# Side-chain requirements of a minibinder against a DUF4174 protein

The site considered here, on a DUF4174 domain-containing protein from Halomonadaceae, mixes exposed nonpolar groups with charged side chains across a helix and several loops. A binder must cover the former without stranding the latter away from water or a partner.

Target sequence: MARHLIPRVLMATLLALGVLMENAHATDDPANPLVTDRGMFRPLILVTPSIDNADYMRMREALQKHREEFDDRRMVLYSIEGGNGHRAGRPMTRFETRALLEALEVDPQGPMQVILVGFDGGKKMQLEGYVDPRQVFDIIDKMPIRRSEQRESTQRESRR

Starting minibinder, 63 residues: MTEKELKELESLLKYFEKNLPTGKKGQKFFLRLRRFWPKPDSLPPKMRARFARVKAEVVKHLD

The predicted pose of the binder on its target:
């Protein structure tokens, strides 16, 4: 075996255990678009039984007002309306929508939910009804990687 | 993906497997990996599985 086997054996064992634990969760379903988002986006998921729900309409309006702050945090918007899913304004298939709802354990016919998922694929916030987008931003801004992300983004974008 | 890009990705994955970077080193590694973040379909099957395992471990503690 190579002279670096101890770190590789340890890492392989830890990865295998981590993969097995994650594969026991519905969040590893390949139809679930949240799996692809890991490491790239922080999903914000709105689940409402109706597009006419007052909190849902208020939430959509508030997010539009905060679009730049939303995008700066690498957020992506999911809207599940009466069981019909959209990601960033694009329709999701029924299989993607079902996989997402199963992973989040959310009833699409229940009260409106606002859910934040982090880069690691874990739920960081789940609240019923209207949520001020600034509260969501504050949650993200306390995350370990956020400060480093801001430094890297500022350095790269200042060259444009 | 080009052959050069595949070699660079493989080097990043080998680095992670050898060093298991955490904390600030882990954050720097993640940000470097994210610039490279290939679509799974663009990878050979063995590389796809390897990348998926490293990605899962790296992102586990970011947020």
């Amino acid at each position: 075996m190579a002279r670096h086997l101890i770190p590789r054996v340890l890492m392989a064992t830890l990865l295998a255990l981590g993969v097995l634990m994650e594969n026991a969760h519905a969040t590893d379903d390949p139809a679930n678009p949240l799996v692809t988002d890991r490491g790239m986006f922080r999903p914000l998921i709105l689940v409402t039984p109706s597009i006419d729900n007052a909190d849902y309409m208020r939430m959509r309006e508030a997010l539009q007002k905060h679009r730049e702050e939303f995008d700066d945090r690498r957020m992506v918007l999911y809207s599940i309306e009466g069981g019909n899913g959209h990601r960033a304004g694009r329709p999701m298939t029924r299989f993607e929508t079902r996989a997402l709802l199963e992973a989040l354990e959310v009833d699409p016919q229940g009260p409106m939910q606002v859910i934040l998922v982090g880069f690691d694929g874990g739920k960081k916030m789940q609240l019923e009804g209207y949520v001020d987008p600034r509260q969501v931003f504050d949650i993200i801004d306390k995350m370990p990687i956020r400060r480093s992300e801001q430094r890297e983004s500022t350095q790269r974008e200042s060259r444009r | 993906m080009t052959e050069k890009e595949l070699k660079e990705l493989e080097s990043l994955l080998k680095y992670f497997e050898k060093n298991l970077p955490t904390g600030k080193k882990g954050q720097k590694f993640f940000l470097r990996l994210r610039r490279f973040w290939p679509k799974p379909d663009s990878l050979p099957p063995k590389m796809r599985a390897r990348f998926a395992r490293v990605k899962a471990e790296v992102v586990k503690h970011l947020d």

Initially, the binder's second helix lies against the target's helix around I145 and its loop at G39 and M40, while the binder's C-terminal end reaches target F119. All structures and binding changes are computed, not measured. Each step alters the running best, and its substitutions are carried forward only where stated.

## 1. K55W and V59I

In the binder's third helix, K55 only grazes target V35 and R38, while V59 rests against target D120. Introducing K55W and V59I increases predicted affinity, and both are carried forward. W55 hydrogen-bonds to the backbone of target R38 and covers G39 and M40; I59 also meets R38. An indole offers both a broad face and a hydrogen-bond donor, which plausibly suits this loop.

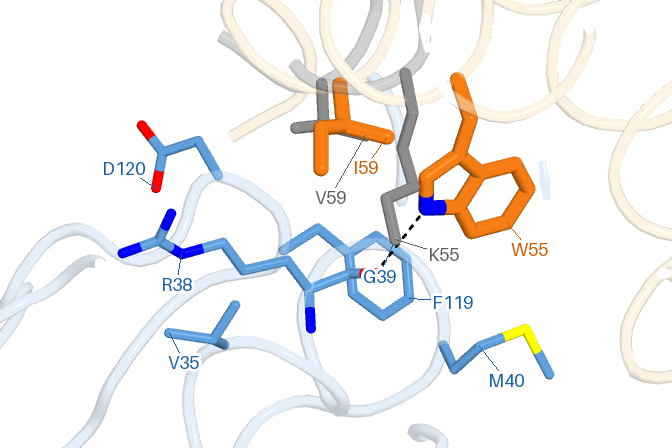
K55W and V59I near target R38, G39, M40 and D120, with old side chains gray, new ones orange and target residues blue. These views use one predicted model apiece and draw its polar contacts as dashes; the discussion ignores those that don't recur across predictions.

## 2. K24E and D63N

Binder K24, in the second helix, has no stable partner. The terminal D63 pairs with target R42, contacts G118, F119 and M143, and hydrogen-bonds to the F119 backbone. Carrying K24E and D63N, the binder is predicted to bind better than the running best, and both are kept. E24 forms a salt bridge with target R151, while N63 moves against target P144 and makes a backbone-to-backbone hydrogen bond with I145. Either change could supply the gain.

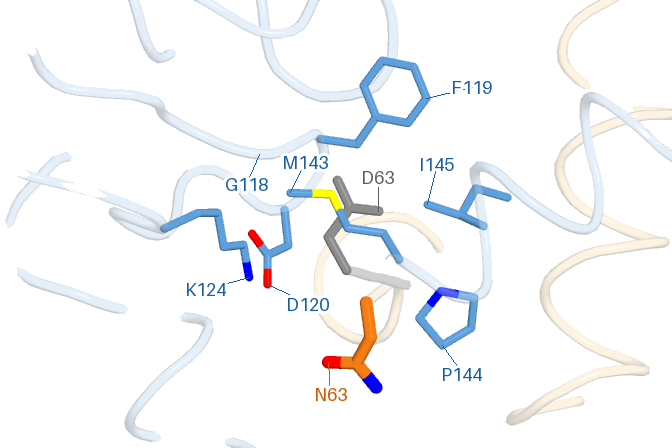
D63N among target F119, M143, P144 and I145.

## 3. I59V

Binder I59, which touches target R38, reverts to valine. On this prediction, I59V would make binding stronger, and it joins the running best. V59 contacts both R38 and G39 of the target, so the smaller branched residue probably fits the loop more closely. This suggests that the first step's gain comes from W55.

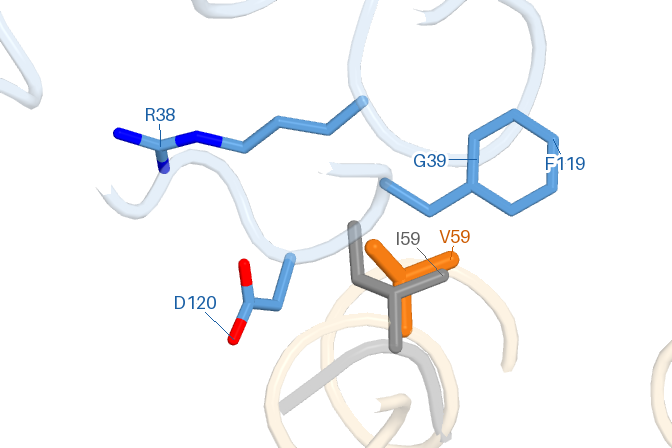
I59V near target R38 and G39, with the old binder laid onto the new pose.

## 4. Q27K and L62V

Binder Q27 lies along target P144, I145 and S148, hydrogen-bonding to the serine; L62, in the binder's tail, touches target F119 and I145. With Q27K and L62V in place, the modelled binder appears to underperform the running best. Both replacements keep their neighbours, but the hydrogen bond disappears and binder N63 leaves target P144. Either loss may contribute.

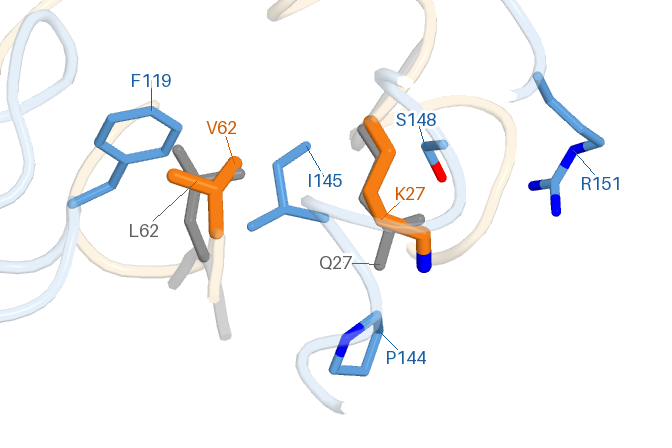
Q27K and L62V beside target F119, P144, I145 and S148.

## 5. V59Q and L62K

Binder V59 sits against target R38 and G39, and binder L62 against target F119 and I145. Introducing V59Q and L62K sharply decreases predicted affinity. No reliable binding arrangement emerges, perhaps because two nonpolar contacts give way to groups that are costly to remove from water.

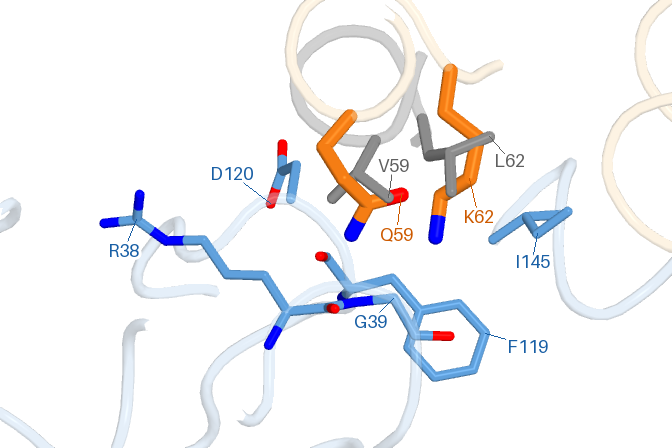
V59Q and L62K laid onto the earlier pose, near target R38, G39, F119 and I145.

## 6. A52F

A52, in the binder's third helix, has no persistent target contact. Carrying A52F, the binder is expected to bind far worse than the running best. It adopts a different pose, with F52 against target R90; the large ring may be incompatible with the previous arrangement.

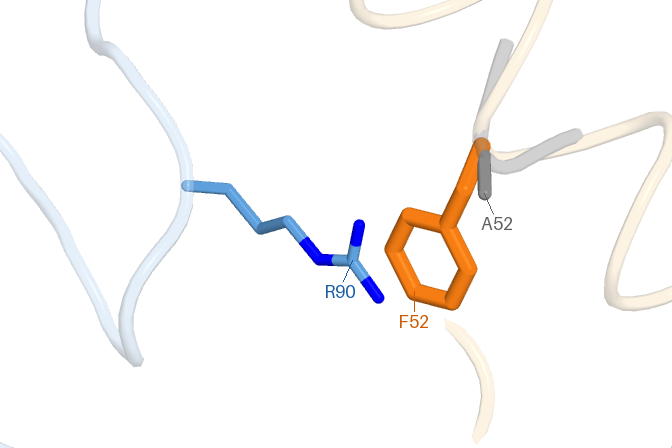
A52F beside target R90, with the old binder laid onto the new pose.

## 7. V54I

Binder V54, on the same helix, also lacks a regular target partner. On this prediction, V54I would leave binding about the same, and valine stays. I54 makes no lasting contact either, so the extra carbon probably matters little to the interface.

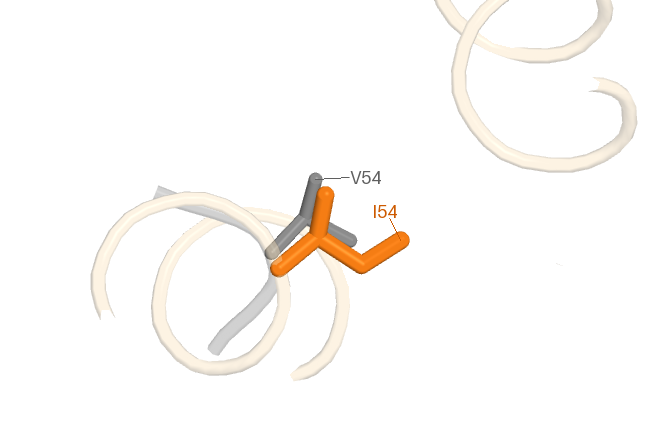
V54I, with no target residue close enough to be drawn.

## 8. T22K and W55R

Binder T22 occupies a loop outside the interface, whereas W55 engages target R38, G39 and M40. With T22K and W55R in place, the modelled binder falls far below the running best. K22 finds no partner, and R55 merely brushes target T36 and R38. Losing the indole's packing and hydrogen bond is the likelier cause, though neither substitution is tested alone.

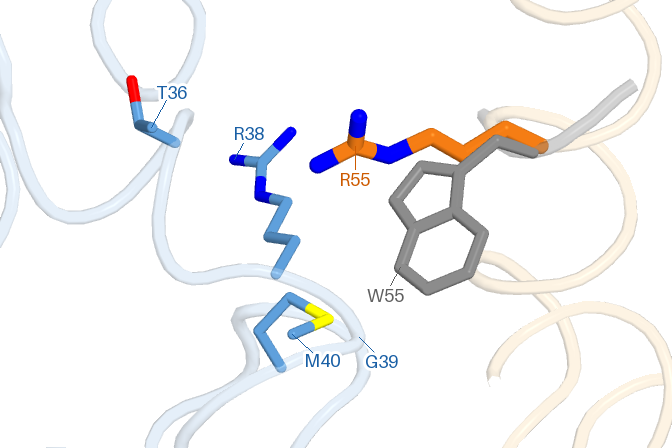
W55R near target T36, R38, G39 and M40.

## 9. F30W

F30, in the binder's second helix, spans target G39 and I145. Introducing F30W greatly decreases computed affinity. W30 retains both contacts, but binder L31 loses its hold on target I145, suggesting that the larger ring disturbs neighbouring packing.

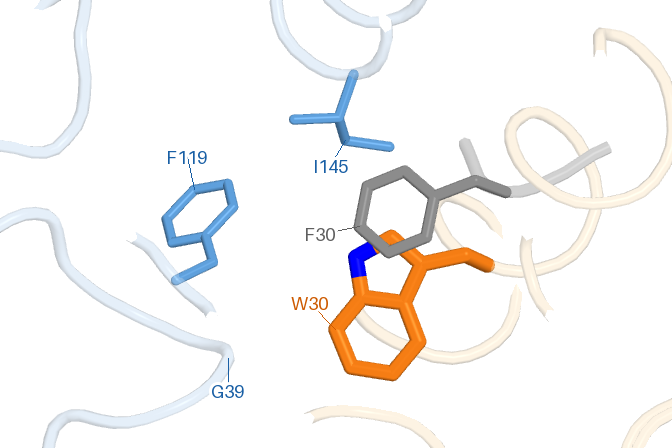
F30W among target G39, F119 and I145.

## 10. E24W and W55M

Binder E24 pairs with target R151, and binder W55 covers the target loop from R38 to M40. Carrying E24W and W55M, the binder is predicted to bind far worse than the running best. Its placement becomes uncertain, plausibly because tryptophan cannot form the salt bridge and methionine cannot replace the indole's hydrogen bond.

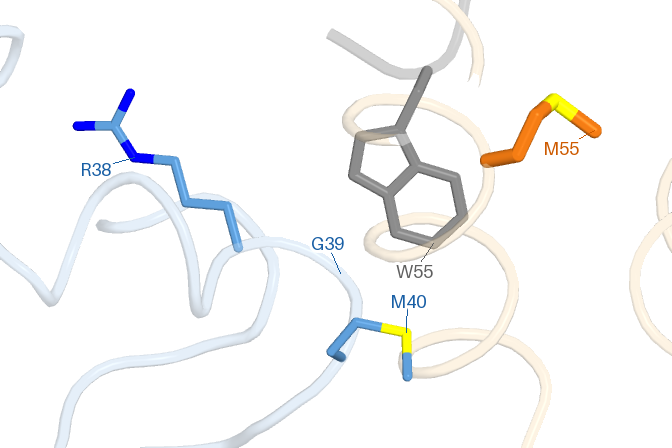
W55M laid onto the earlier pose, beside target R38, G39 and M40.

## 11. Q27V and E57M

Binder Q27 hydrogen-bonds to target S148, while E57, in the binder's third helix, has no consistent partner. On this prediction, Q27V and E57M would make binding much weaker. The complex is poorly defined. Valine cannot make glutamine's side-chain hydrogen bond and is less suited to helices, although E57M may share responsibility.

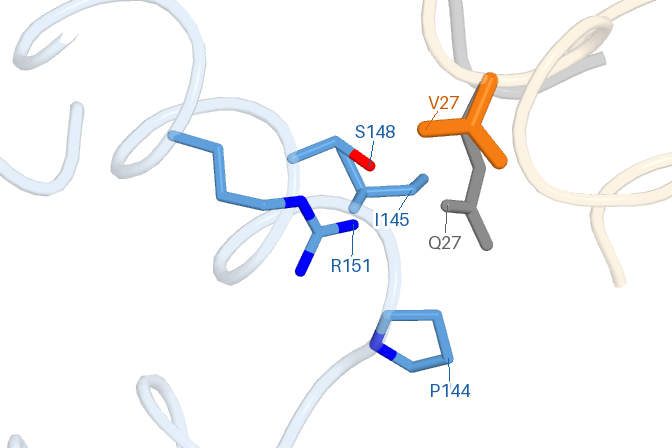
Q27V near target P144, I145 and S148.

## 12. D41V and V59W

Binder D41 lies in a loop without stable target contacts, and binder V59 nestles against target R38 and G39. With D41V and V59W in place, the binder is predicted to underperform the running best by a wide margin. No dependable pose results. Tryptophan may overfill a space where valine already outperforms isoleucine, but the loop substitution cannot be discounted.

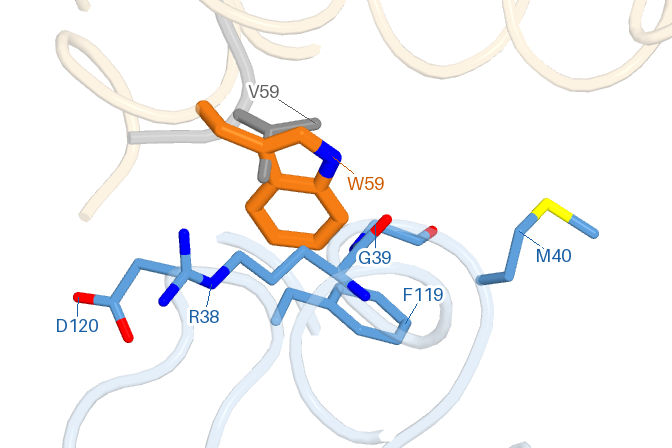
V59W laid onto the earlier pose, near target R38, G39 and F119.

## 13. R34E and E57W

R34, in the binder's second helix, lies against target M40 and the like-charged R74 and forms a salt bridge with E149; binder E57 is unengaged. Introducing R34E and E57W greatly decreases predicted affinity. The new contacts cannot be assigned, but charge reversal could turn attraction to target E149 into repulsion.

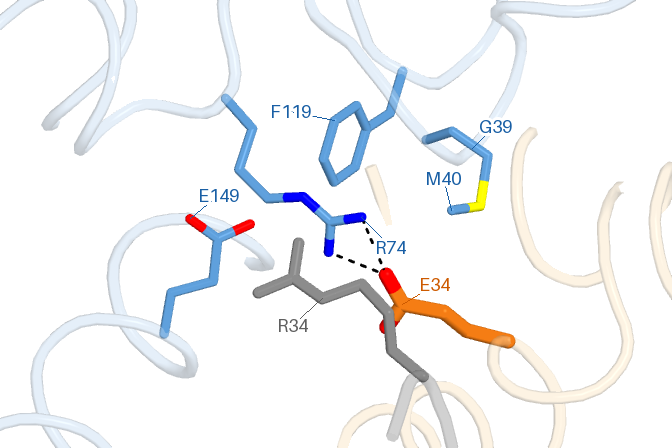
R34E among target M40, R74 and E149.

## 14. R34I and E57Q

The same binder positions now receive uncharged residues, replacing the arginine that reaches target M40, R74 and E149. Carrying R34I and E57Q, the binder is expected to bind far worse than the running best. Its pose is again unresolved. The missing salt bridge could explain both steps, although both also alter binder E57.

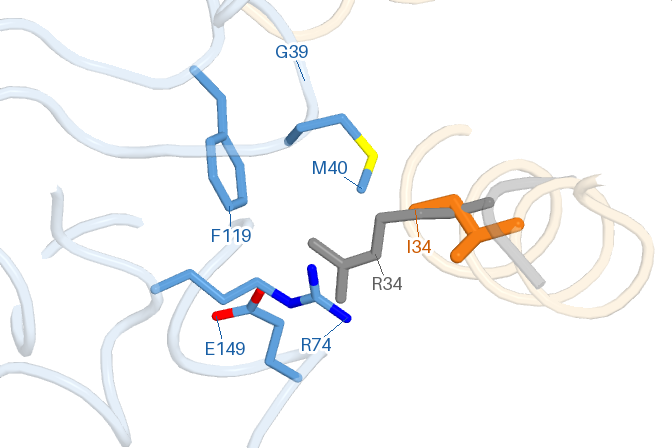
R34I laid onto the earlier pose, near target M40, R74 and E149.

## 15. E24Y and L31S

Binder E24 pairs with target R151, while binder L31 sits among target I145, S148, E149 and E152. On this prediction, E24Y and L31S would make binding much weaker. No trustworthy arrangement remains, probably because a charge pair and nonpolar packing on the target helix are removed together.

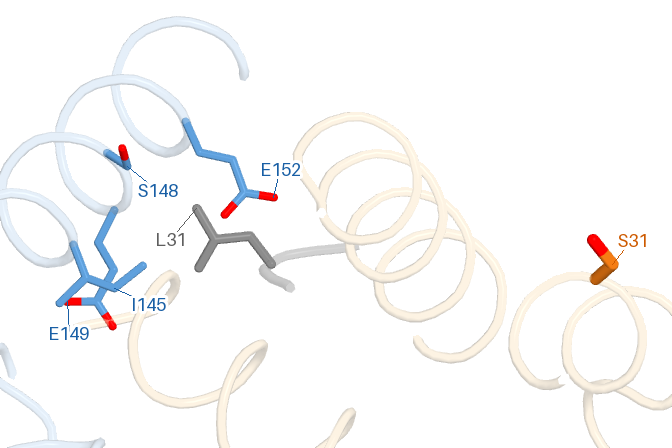
L31S laid onto the earlier pose, beside target I145, S148, E149 and E152.

## 16. W37E and V59M

W37, in the binder's second helix, touches target M40, and binder V59 adjoins target R38 and G39. With W37E and V59M in place, the modelled binder appears far weaker than the running best. Its position is unreliable. A carboxylate is presumably a poor partner for target M40, and the longer M59 may also fit badly.

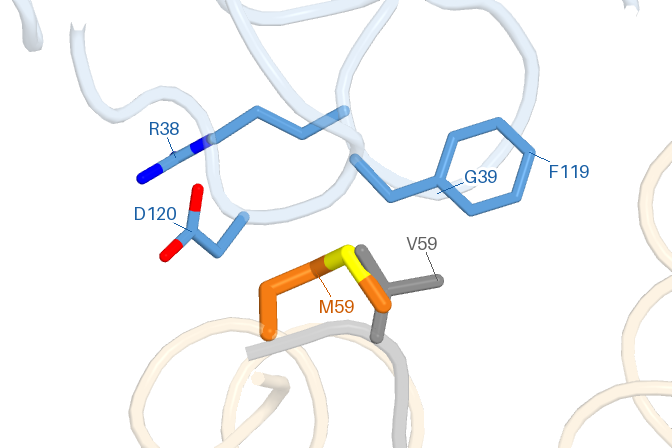
V59M near target R38, G39, F119 and D120.

## 17. K60F

K60, in the binder's third helix, makes only glancing contact with target D120. Introducing K60F sharply decreases predicted affinity and leaves the pose uncertain. A lost long-range attraction to the aspartate may contribute, but so faint a contact does not explain so large an effect.

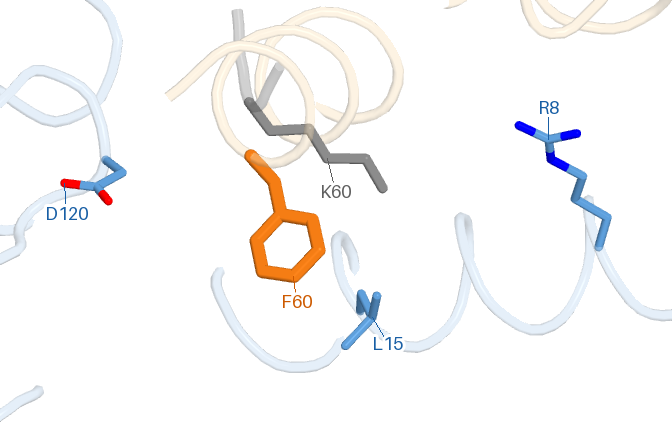
K60F with target R8, L15 and D120.

## 18. L31E and L62A

Binder L31 contacts target I145, S148, E149 and E152, and binder L62 meets target F119 and I145. Carrying L31E and L62A, the binder is computed to bind far worse than the running best. No well-defined complex emerges. E31 would probably face two target glutamates, while A62 would offer little nonpolar surface.

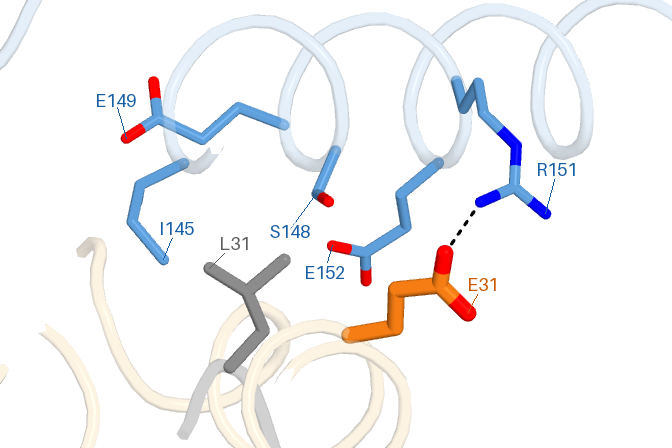
L31E near target I145, E149 and E152.

## 19. F29A

F29, in the binder's second helix, has no sustained target contact. On this prediction, F29A would make binding stronger, and it is kept. A29 gains no partner, binder F30 and L62 cease packing against target I145, and binder N63 leaves target P144. These contacts do not account for the improvement.

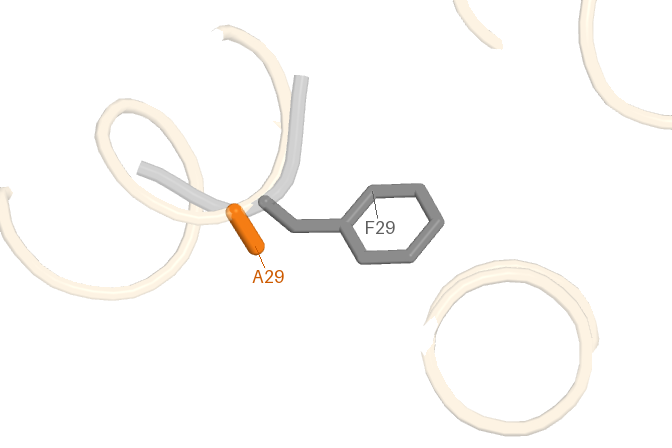
F29A, with no target residue near enough to be shown.

## The resulting design

The overall best carries K24E, F29A, K55W and D63N. It is predicted to bind far better than the starting design, with a confidently modelled interface.

Final sequence: MTEKELKELESLLKYFEKNLPTGEKGQKAFLRLRRFWPKPDSLPPKMRARFARVWAEVVKHLN

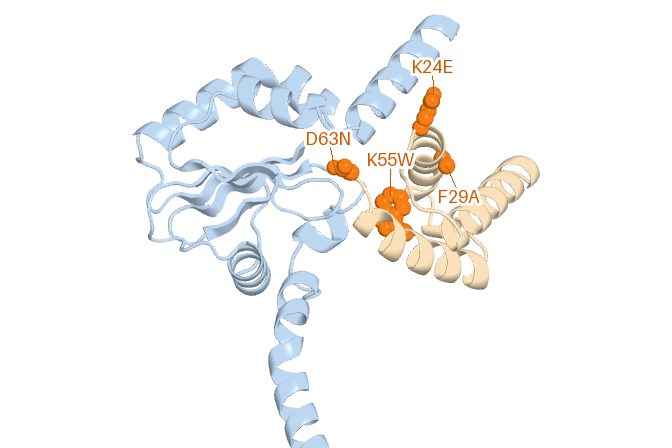
The final complex, with the target pale blue, the binder pale orange and side chains that differ from the start as orange spheres.

## What the predictions favor

Along the target helix, the predictions favor a leucine flanked by complementary polar groups. Binder L31 lies against target I145 and its neighbours, binder Q27 hydrogen-bonds to target S148, and binder E24 and R34 pair with target R151 and E149, respectively. Binder R35 pairs with target E152 but is never varied.

Over the target loop from R38 to M40, they favor nonpolar binder residues of particular sizes: tryptophan at 55 and 37, phenylalanine at 30 and valine at 59. In the binder's tail, they favor leucine at 62 against target F119 and asparagine at 63, whose backbone bonds to target I145. Many of these preferences rest on paired substitutions and remain individually uncertain.

Single substitutions argue against added bulk at binder positions 30, 52 and 59 and against phenylalanine at 60, and support alanine at 29. Paired ones caution against removing the salt bridges or hydrogen bonds of binder E24, Q27 and R34, and against polar or charged residues at binder positions 31, 37, 55, 59 and 62.